Side-chain swaps in a minibinder against Nocardia PspAA

A methionine opens the target's chain, and its flexible, hydrophobic side chain formed part of the site explored here. The target was the PspA-associated protein PspAA from Nocardia, possibly just one domain of it, and the binder was a helical miniprotein of 64 residues. All structures and changes in binding were computed, and none was checked by measurement.

Target sequence: MIIRIDGEGRYRVTAREIAELDTLDAQLLDVADTDDDAAFTDILDRMRDTVRRGGAAVPGTEQVADDLVLPSVDTAPSEIRAILQDEGLISGN

Starting binder sequence: SSGKLSKAEIKELRRELRRLAEMMRAYFRLIGKAPSEEAEAEYMALFRETKAEKKRVREILKNN

Predicted structure:
Amino acid sequence: MIIRIDGEGRYRVTAREIAELDTLDAQLLDVADTDDDAAFTDILDRMRDTVRRGGAAVPGTEQVADDLVLPSVDTAPSEIRAILQDEGLISGN
Amino acid sequence: SSGKLSKAEIKELRRELRRLAEMMRAYFRLIGKAPSEEAEAEYMALFRETKAEKKRVREILKNN
């Protein structure tokens, strides 16, 4: 599976990282209905860290389609919450 | 709004988008829990097929 971190790069991940991302997405949805931006940002940072640590960097010149995109670290929590409410992070890709 | 599709047809396509989104999440979970490389590859193919169909349905709605 190819995951892009928007503004960073692309990573090839396996079932181990996918299982952890599934758990984190459930936690993200749980906090999305709250005003706790710190918890929301922390879960997103943990999702990016899972991909960075567990994934193999894909060269920018490699022509592969992205399977999933994680938002940039510069994207405001309010913008990400709006995306999640309509489609969720995993399914909205 | 759209002159190509009826309001009932648009409503049905939006329902299909939600169903496809739910299927994408389910296949994503199954990839992470796959008991073998064959199961992982099978669920990955299903995830990608579902995403492609969701994109196709969204494009139909955009054109209306």

From the binder's first helix, F28 nestled among target M1, I18, L21, D22, L68 and I90, with I31 beside target I18. Binder R29 paired with target D22, while binder M24 and R25 met target S91. From the second helix, M44 and F47 lay against target M1, and R48, K51, K54 and R58 reached toward target loops that include D66, D67 and E87. Each mutant carried one swap in the binder and was compared with the reference, meaning the best design up to that point.

The model said that M44->I strengthened the interface. Both the old methionine and the new isoleucine rested against target M1, and binder I31 now touched M1 as well. Isoleucine is just as hydrophobic but shorter and less flexible, so it may have given that methionine a firmer surface to lie on. This mutant became the reference.

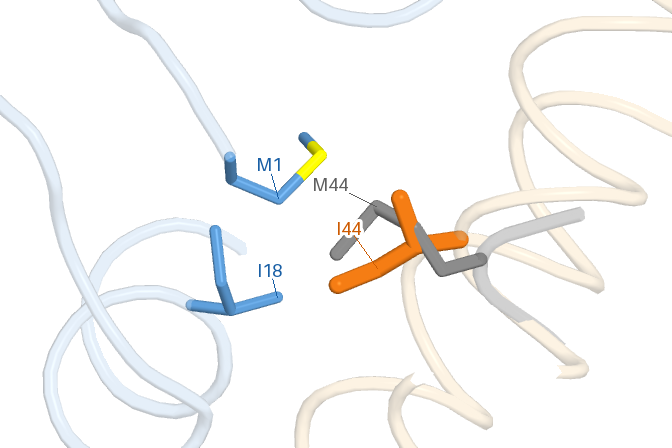
M44->I beside target M1 and I18, with the old side chain in gray, the new one in orange and target residues in blue. These views use one predicted model apiece and draw its polar contacts as dashes; the discussion ignores those that don't recur across predictions.

G32->H was flagged as probably indistinguishable from the reference in binding. Glycine, in the first helix, had only grazed target A15, I18 and A19. Histidine leaned on all of them and reached target D22, with which it formed a hydrogen bond. However, binder I31 lost target M1, and binder K51 lost its hydrogen bond to the backbone of target D67. The gains and losses may have cancelled, and glycine stayed.

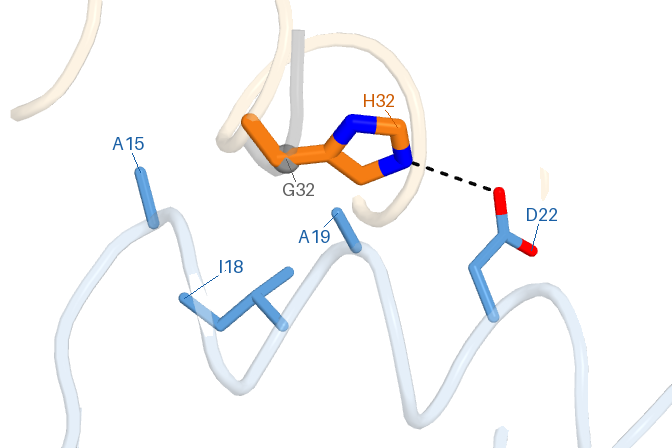
G32->H with target A15, I18, A19 and D22.

I would call E40->P neutral for predicted binding. The glutamate, in the second helix, had touched target A15 and made a hydrogen bond to its backbone, whereas proline kept no lasting contact with the target. That interaction therefore seemed to contribute little. The reference was unchanged.

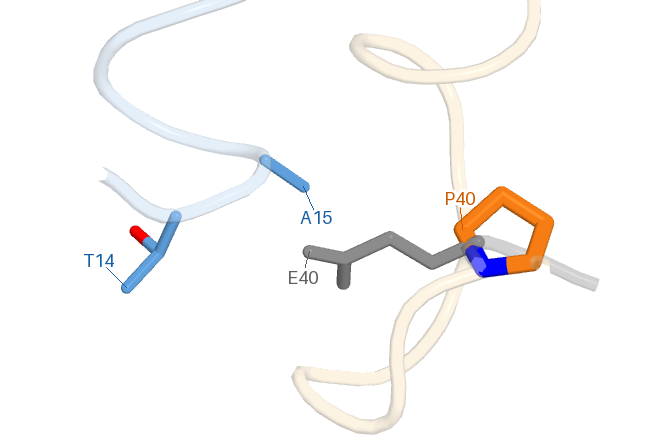
E40->P near target T14 and A15.

Once R25->K was introduced, the binder was predicted to bind more tightly. Arginine had reached from the first helix to form hydrogen bonds with target S91 and the backbone of target E87. Lysine simply lay against S91. It kept the positive charge with a slimmer tip, which might fit this loop more easily, but the contacts themselves did not explain the gain. The new reference carried M44->I/R25->K.

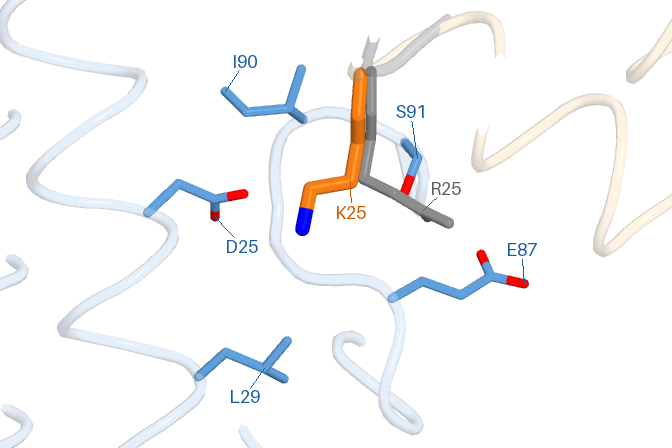
R25->K with target D25, L29, E87, I90 and S91.

For A34->S, the computed binding moved neither up nor down. This position lay in the binder's loop, and neither alanine nor serine made a persistent contact with the target. The added hydroxyl apparently had nothing to engage across the interface, and the swap was not kept.

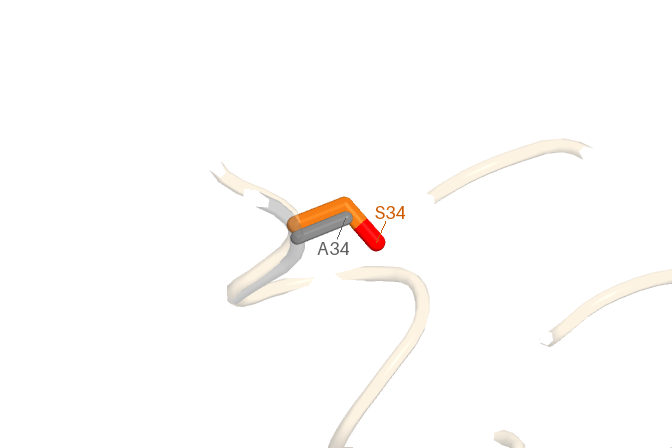
A34->S, with no target residue near enough to be drawn.

According to the model, R29->Q left the interface about as strong as before. Arginine, in the first helix, had formed a salt bridge with target D22, and glutamine stayed against that aspartate with a hydrogen bond. Elsewhere, the backbone of binder A21 gained a hydrogen bond to target S91, while binder K25 lost touch with S91 and binder K54 lost its salt bridge to target E87. An uncharged polar partner seemed adequate for D22, but arginine remained in the reference.

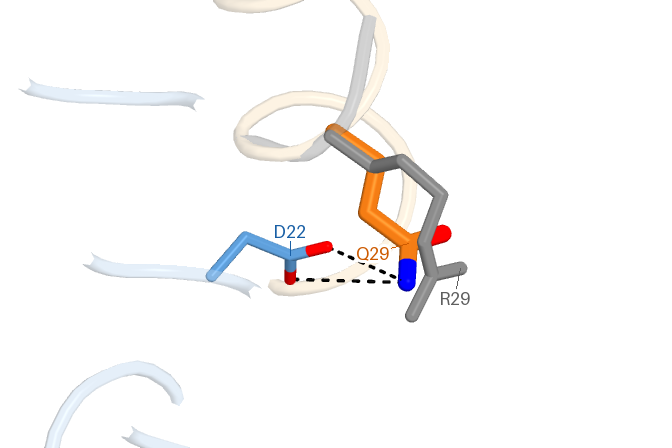
R29->Q beside target D22.

R29->L came out as probably a looser binder than the reference. The salt bridge to target D22 disappeared, and leucine only brushed the aspartate. A hydrocarbon side chain can offer a carboxylate neither a charge nor a hydrogen bond. Taken with the glutamine result, this suggested that polarity mattered more here than charge itself. The swap was dropped.

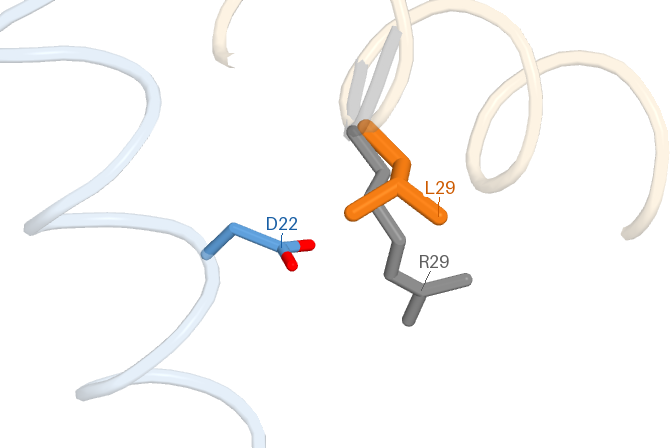
R29->L beside target D22.

I would count I31->F as a loss for predicted binding. Isoleucine, in the first helix, had sat against target M1 and I18. Phenylalanine kept both and spread onto target T14 and A15, so the wider contact brought no benefit. A rigid ring may have been too bulky to let the neighboring surfaces settle together. Isoleucine stayed.

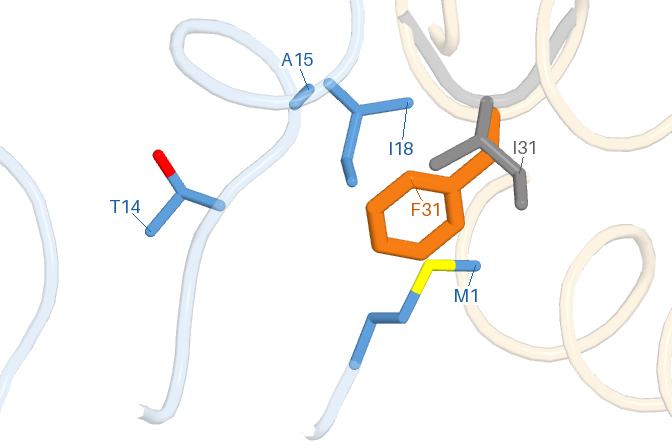
I31->F with target M1, T14, A15 and I18.

With K55->R in place, the expected binding was neither tighter nor weaker. Neither side chain engaged the target in any steady way from this position in the second helix, and the charge was conserved. Binder I31 lost its contact with target M1, at no evident cost. The reference stood.

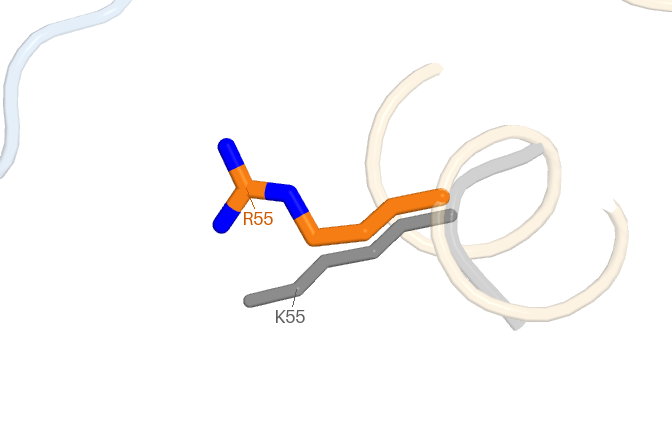
K55->R, with no target residue within drawing distance.

For L46->K, the prediction showed no real shift in binding. Leucine and lysine alike stayed clear of the target, which probably explained why trading a hydrophobic side chain for a charged one in the second helix mattered so little. Binder K25 picked up a contact with target E87, and binder R48 no longer lay closely against target D67. The swap was not carried forward.

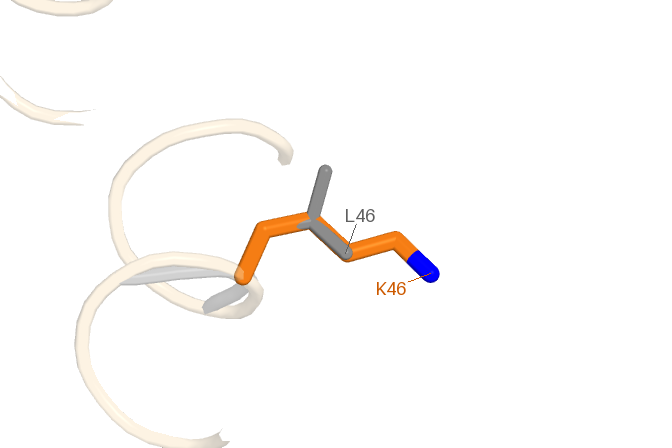
L46->K, with no target residue close enough to show.

The model indicated that R29->K preserved the strength of the interface. Lysine did what arginine had done, resting against target D22 and forming a salt bridge with it. This fitted the idea that D22 needed a polar partner and was not particular about which one. Arginine was retained.

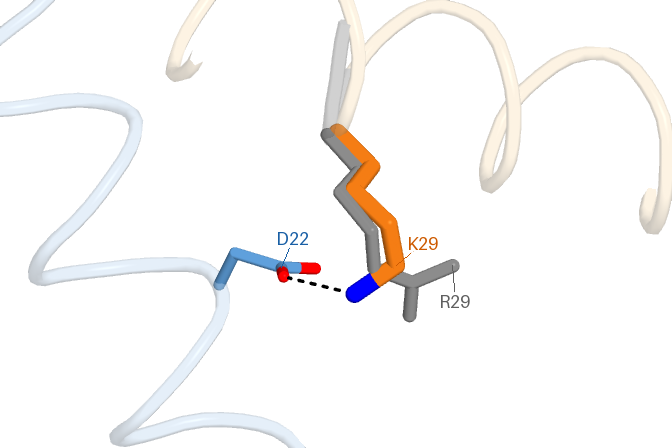
R29->K beside target D22.

E40->Q was marked as likely to bind about as well as the reference. Glutamate had touched target A15, while glutamine, similar in size but uncharged, only skimmed it. As with proline, loosening this contact had little effect, so position 40 looked like a tolerant edge of the interface. The reference kept its glutamate.

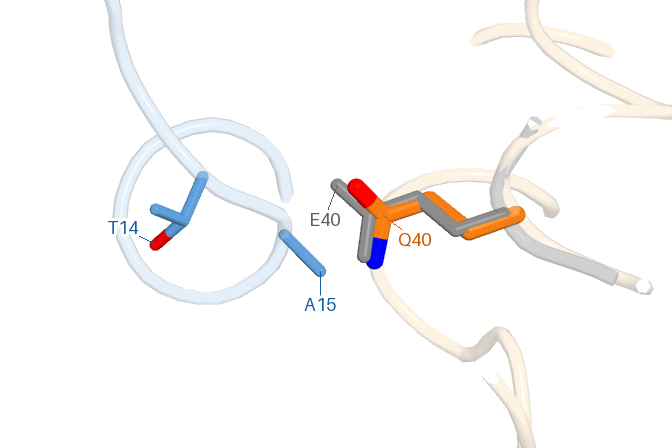
E40->Q near target T14 and A15.

I would call I31->W a heavy loss for predicted binding. Isoleucine had fitted against target M1 and I18, but with tryptophan the model could not place the binder on the target with confidence, so no new contacts could be trusted. The largest aromatic side chain plausibly worsened the crowding suspected with phenylalanine. The mutant was set aside.

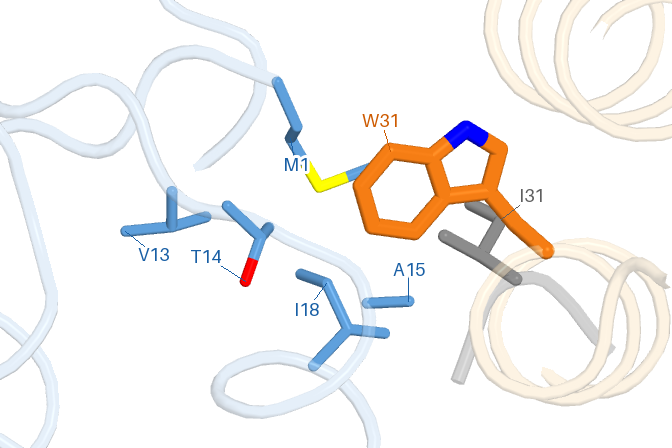
I31->W with target M1, V13, T14, A15 and I18.

Once F28->Y was made, the binder became weaker in the prediction. Phenylalanine had occupied a largely hydrophobic pocket lined by target M1, I18, L21, D22, L68 and I90. Tyrosine kept most of those neighbors and added a hydrogen bond to the backbone of I18, but it lost L21, and binder R48 eased away from target D67. Burying a hydroxyl means stripping away its water, and the new bond may not have repaid that cost or the shift in fit. Phenylalanine stayed.

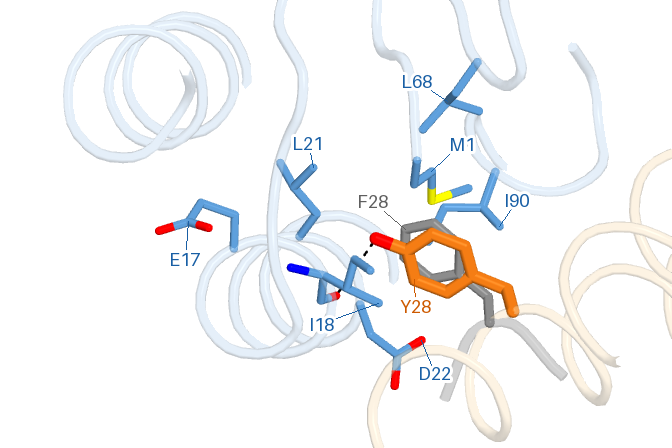
F28->Y among target M1, E17, I18, L21, D22, L68 and I90.

For I31->Y, the computed direction of binding was downward. Tyrosine kept isoleucine's contacts with target M1 and I18 and extended to target A15, while binder R48 again lost its close fit against target D67. Every aromatic tried here had now fared worse than isoleucine, with or without a polar group, which pointed to size as the shared problem. The reference did not change.

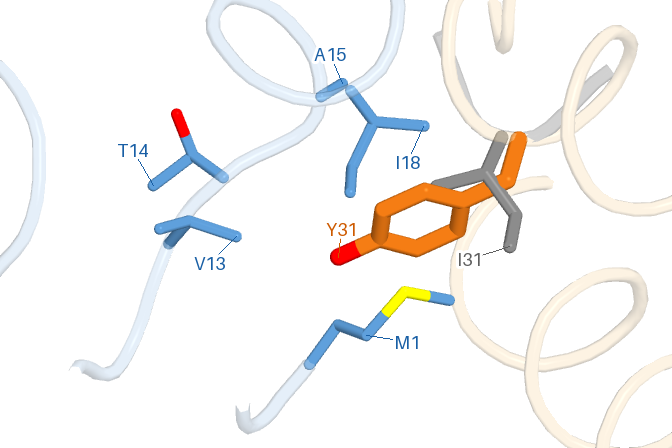
I31->Y with target M1, V13, T14, A15 and I18.

The model said that K51->G weakened the interface severely. Lysine had reached from the second helix to form a hydrogen bond with the backbone of target D67, and the glycine mutant had no reliably predicted binding arrangement. Glycine removed both that bond and a positive charge near target D66 and D67. It also tends to destabilize helices, and this mutant could not separate those effects. Lysine was kept.

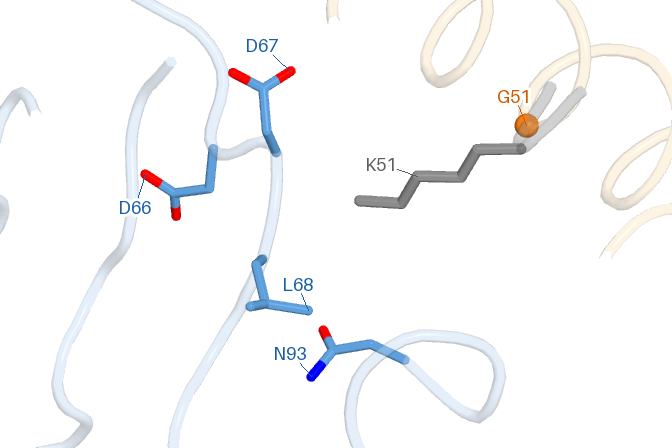
K51->G, laid onto the earlier design's pose, with target D66, D67, L68 and N93.

I44->K was flagged as probably binding more loosely than the reference. Lysine still touched target M1, as isoleucine had, but it brought a charged, flexible side chain to a nonpolar partner. Methionine, isoleucine and lysine had all made this contact with different results, suggesting that a compact hydrophobic surface suited it best. Isoleucine remained.

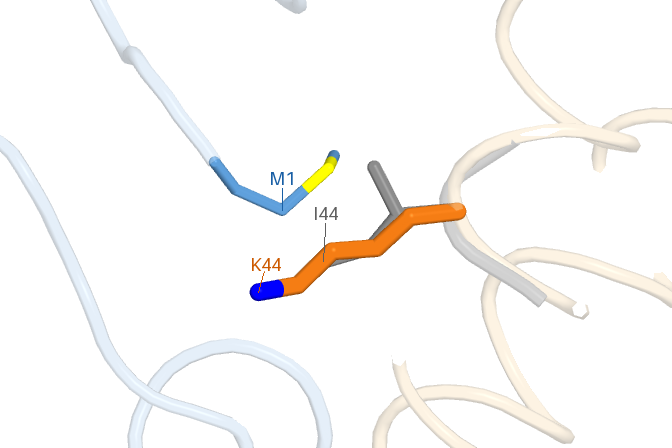
I44->K beside target M1.

I would score I31->R as a loss for expected binding. Arginine stayed against target I18 but gave up isoleucine's contact with target M1. Although flexible, it is long and charged, and it probably suited a cramped, nonpolar spot no better than the rings had. The swap was discarded.

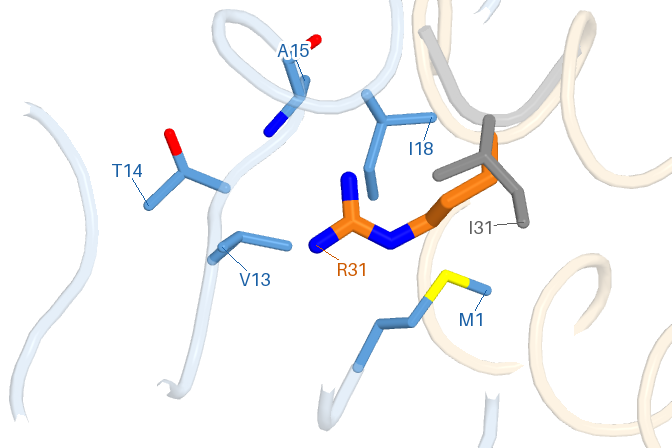
I31->R with target M1, V13, T14, A15 and I18.

With I31->A introduced, the binder was predicted to hold the target more tightly. Alanine kept the contact with target I18 and let go of target M1, while binder E40 gained a contact with target T14. Arginine had also lost M1, with the opposite outcome, so that contact did not appear to decide the matter. More likely, a small side chain that favors helices let the binder settle more comfortably. This mutant became the reference.

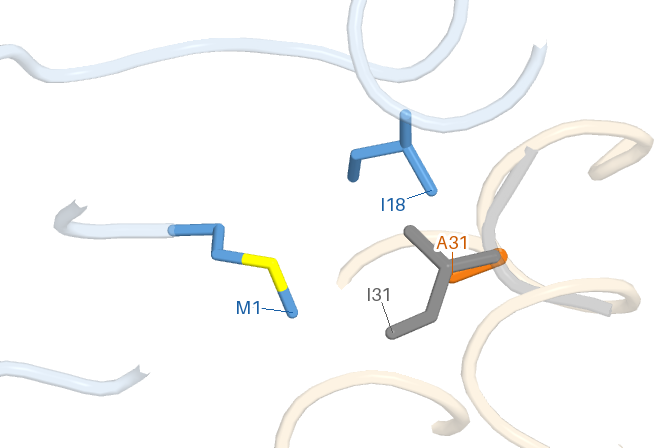
I31->A with target M1 and I18.

The best design overall carried M44->I/R25->K/I31->A. Its predicted binding was far better than that of the starting binder, and its interface was modelled with confidence. In this complex, binder K25 lay against target E87 and S91 and made a hydrogen bond to the backbone of E87, much as arginine once had.

Final binder sequence: SSGKLSKAEIKELRRELRRLAEMMKAYFRLAGKAPSEEAEAEYIALFRETKAEKKRVREILKNN

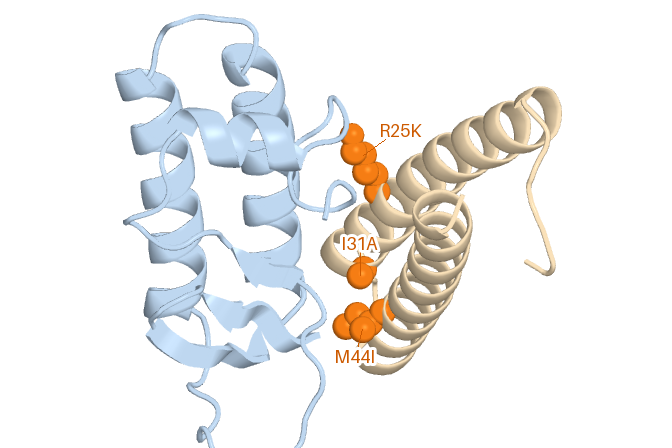
The whole final complex, with the target in pale blue, the binder in pale orange and the side chains that differ from the start as orange spheres.

Taken together, the predictions favored a hydrophobic center with polar contacts around it. At binder position 28, phenylalanine suited the pocket around target I18, L21, L68 and I90 better than tyrosine. Against target M1, position 44 did best with a compact hydrophobic isoleucine. Position 31, next to target I18, did best with the smallest side chain tried, alanine. Binder M24, F47, R48 and K54 also met the target in the final model, but they were never varied, so their importance remained untested.

Around that center, the predictions favored lysine at binder position 51 for the backbone of target D67, lysine over arginine at 25 beside target E87 and S91, and a polar partner for target D22 at 29, whether arginine, lysine or glutamine. Binder positions 32, 34, 40, 46 and 55 tolerated the swaps tried without gaining from them. The choices to avoid, on these predictions, were aromatics or arginine at 31, an added hydroxyl at 28, leucine at 29, lysine at 44 and glycine at 51.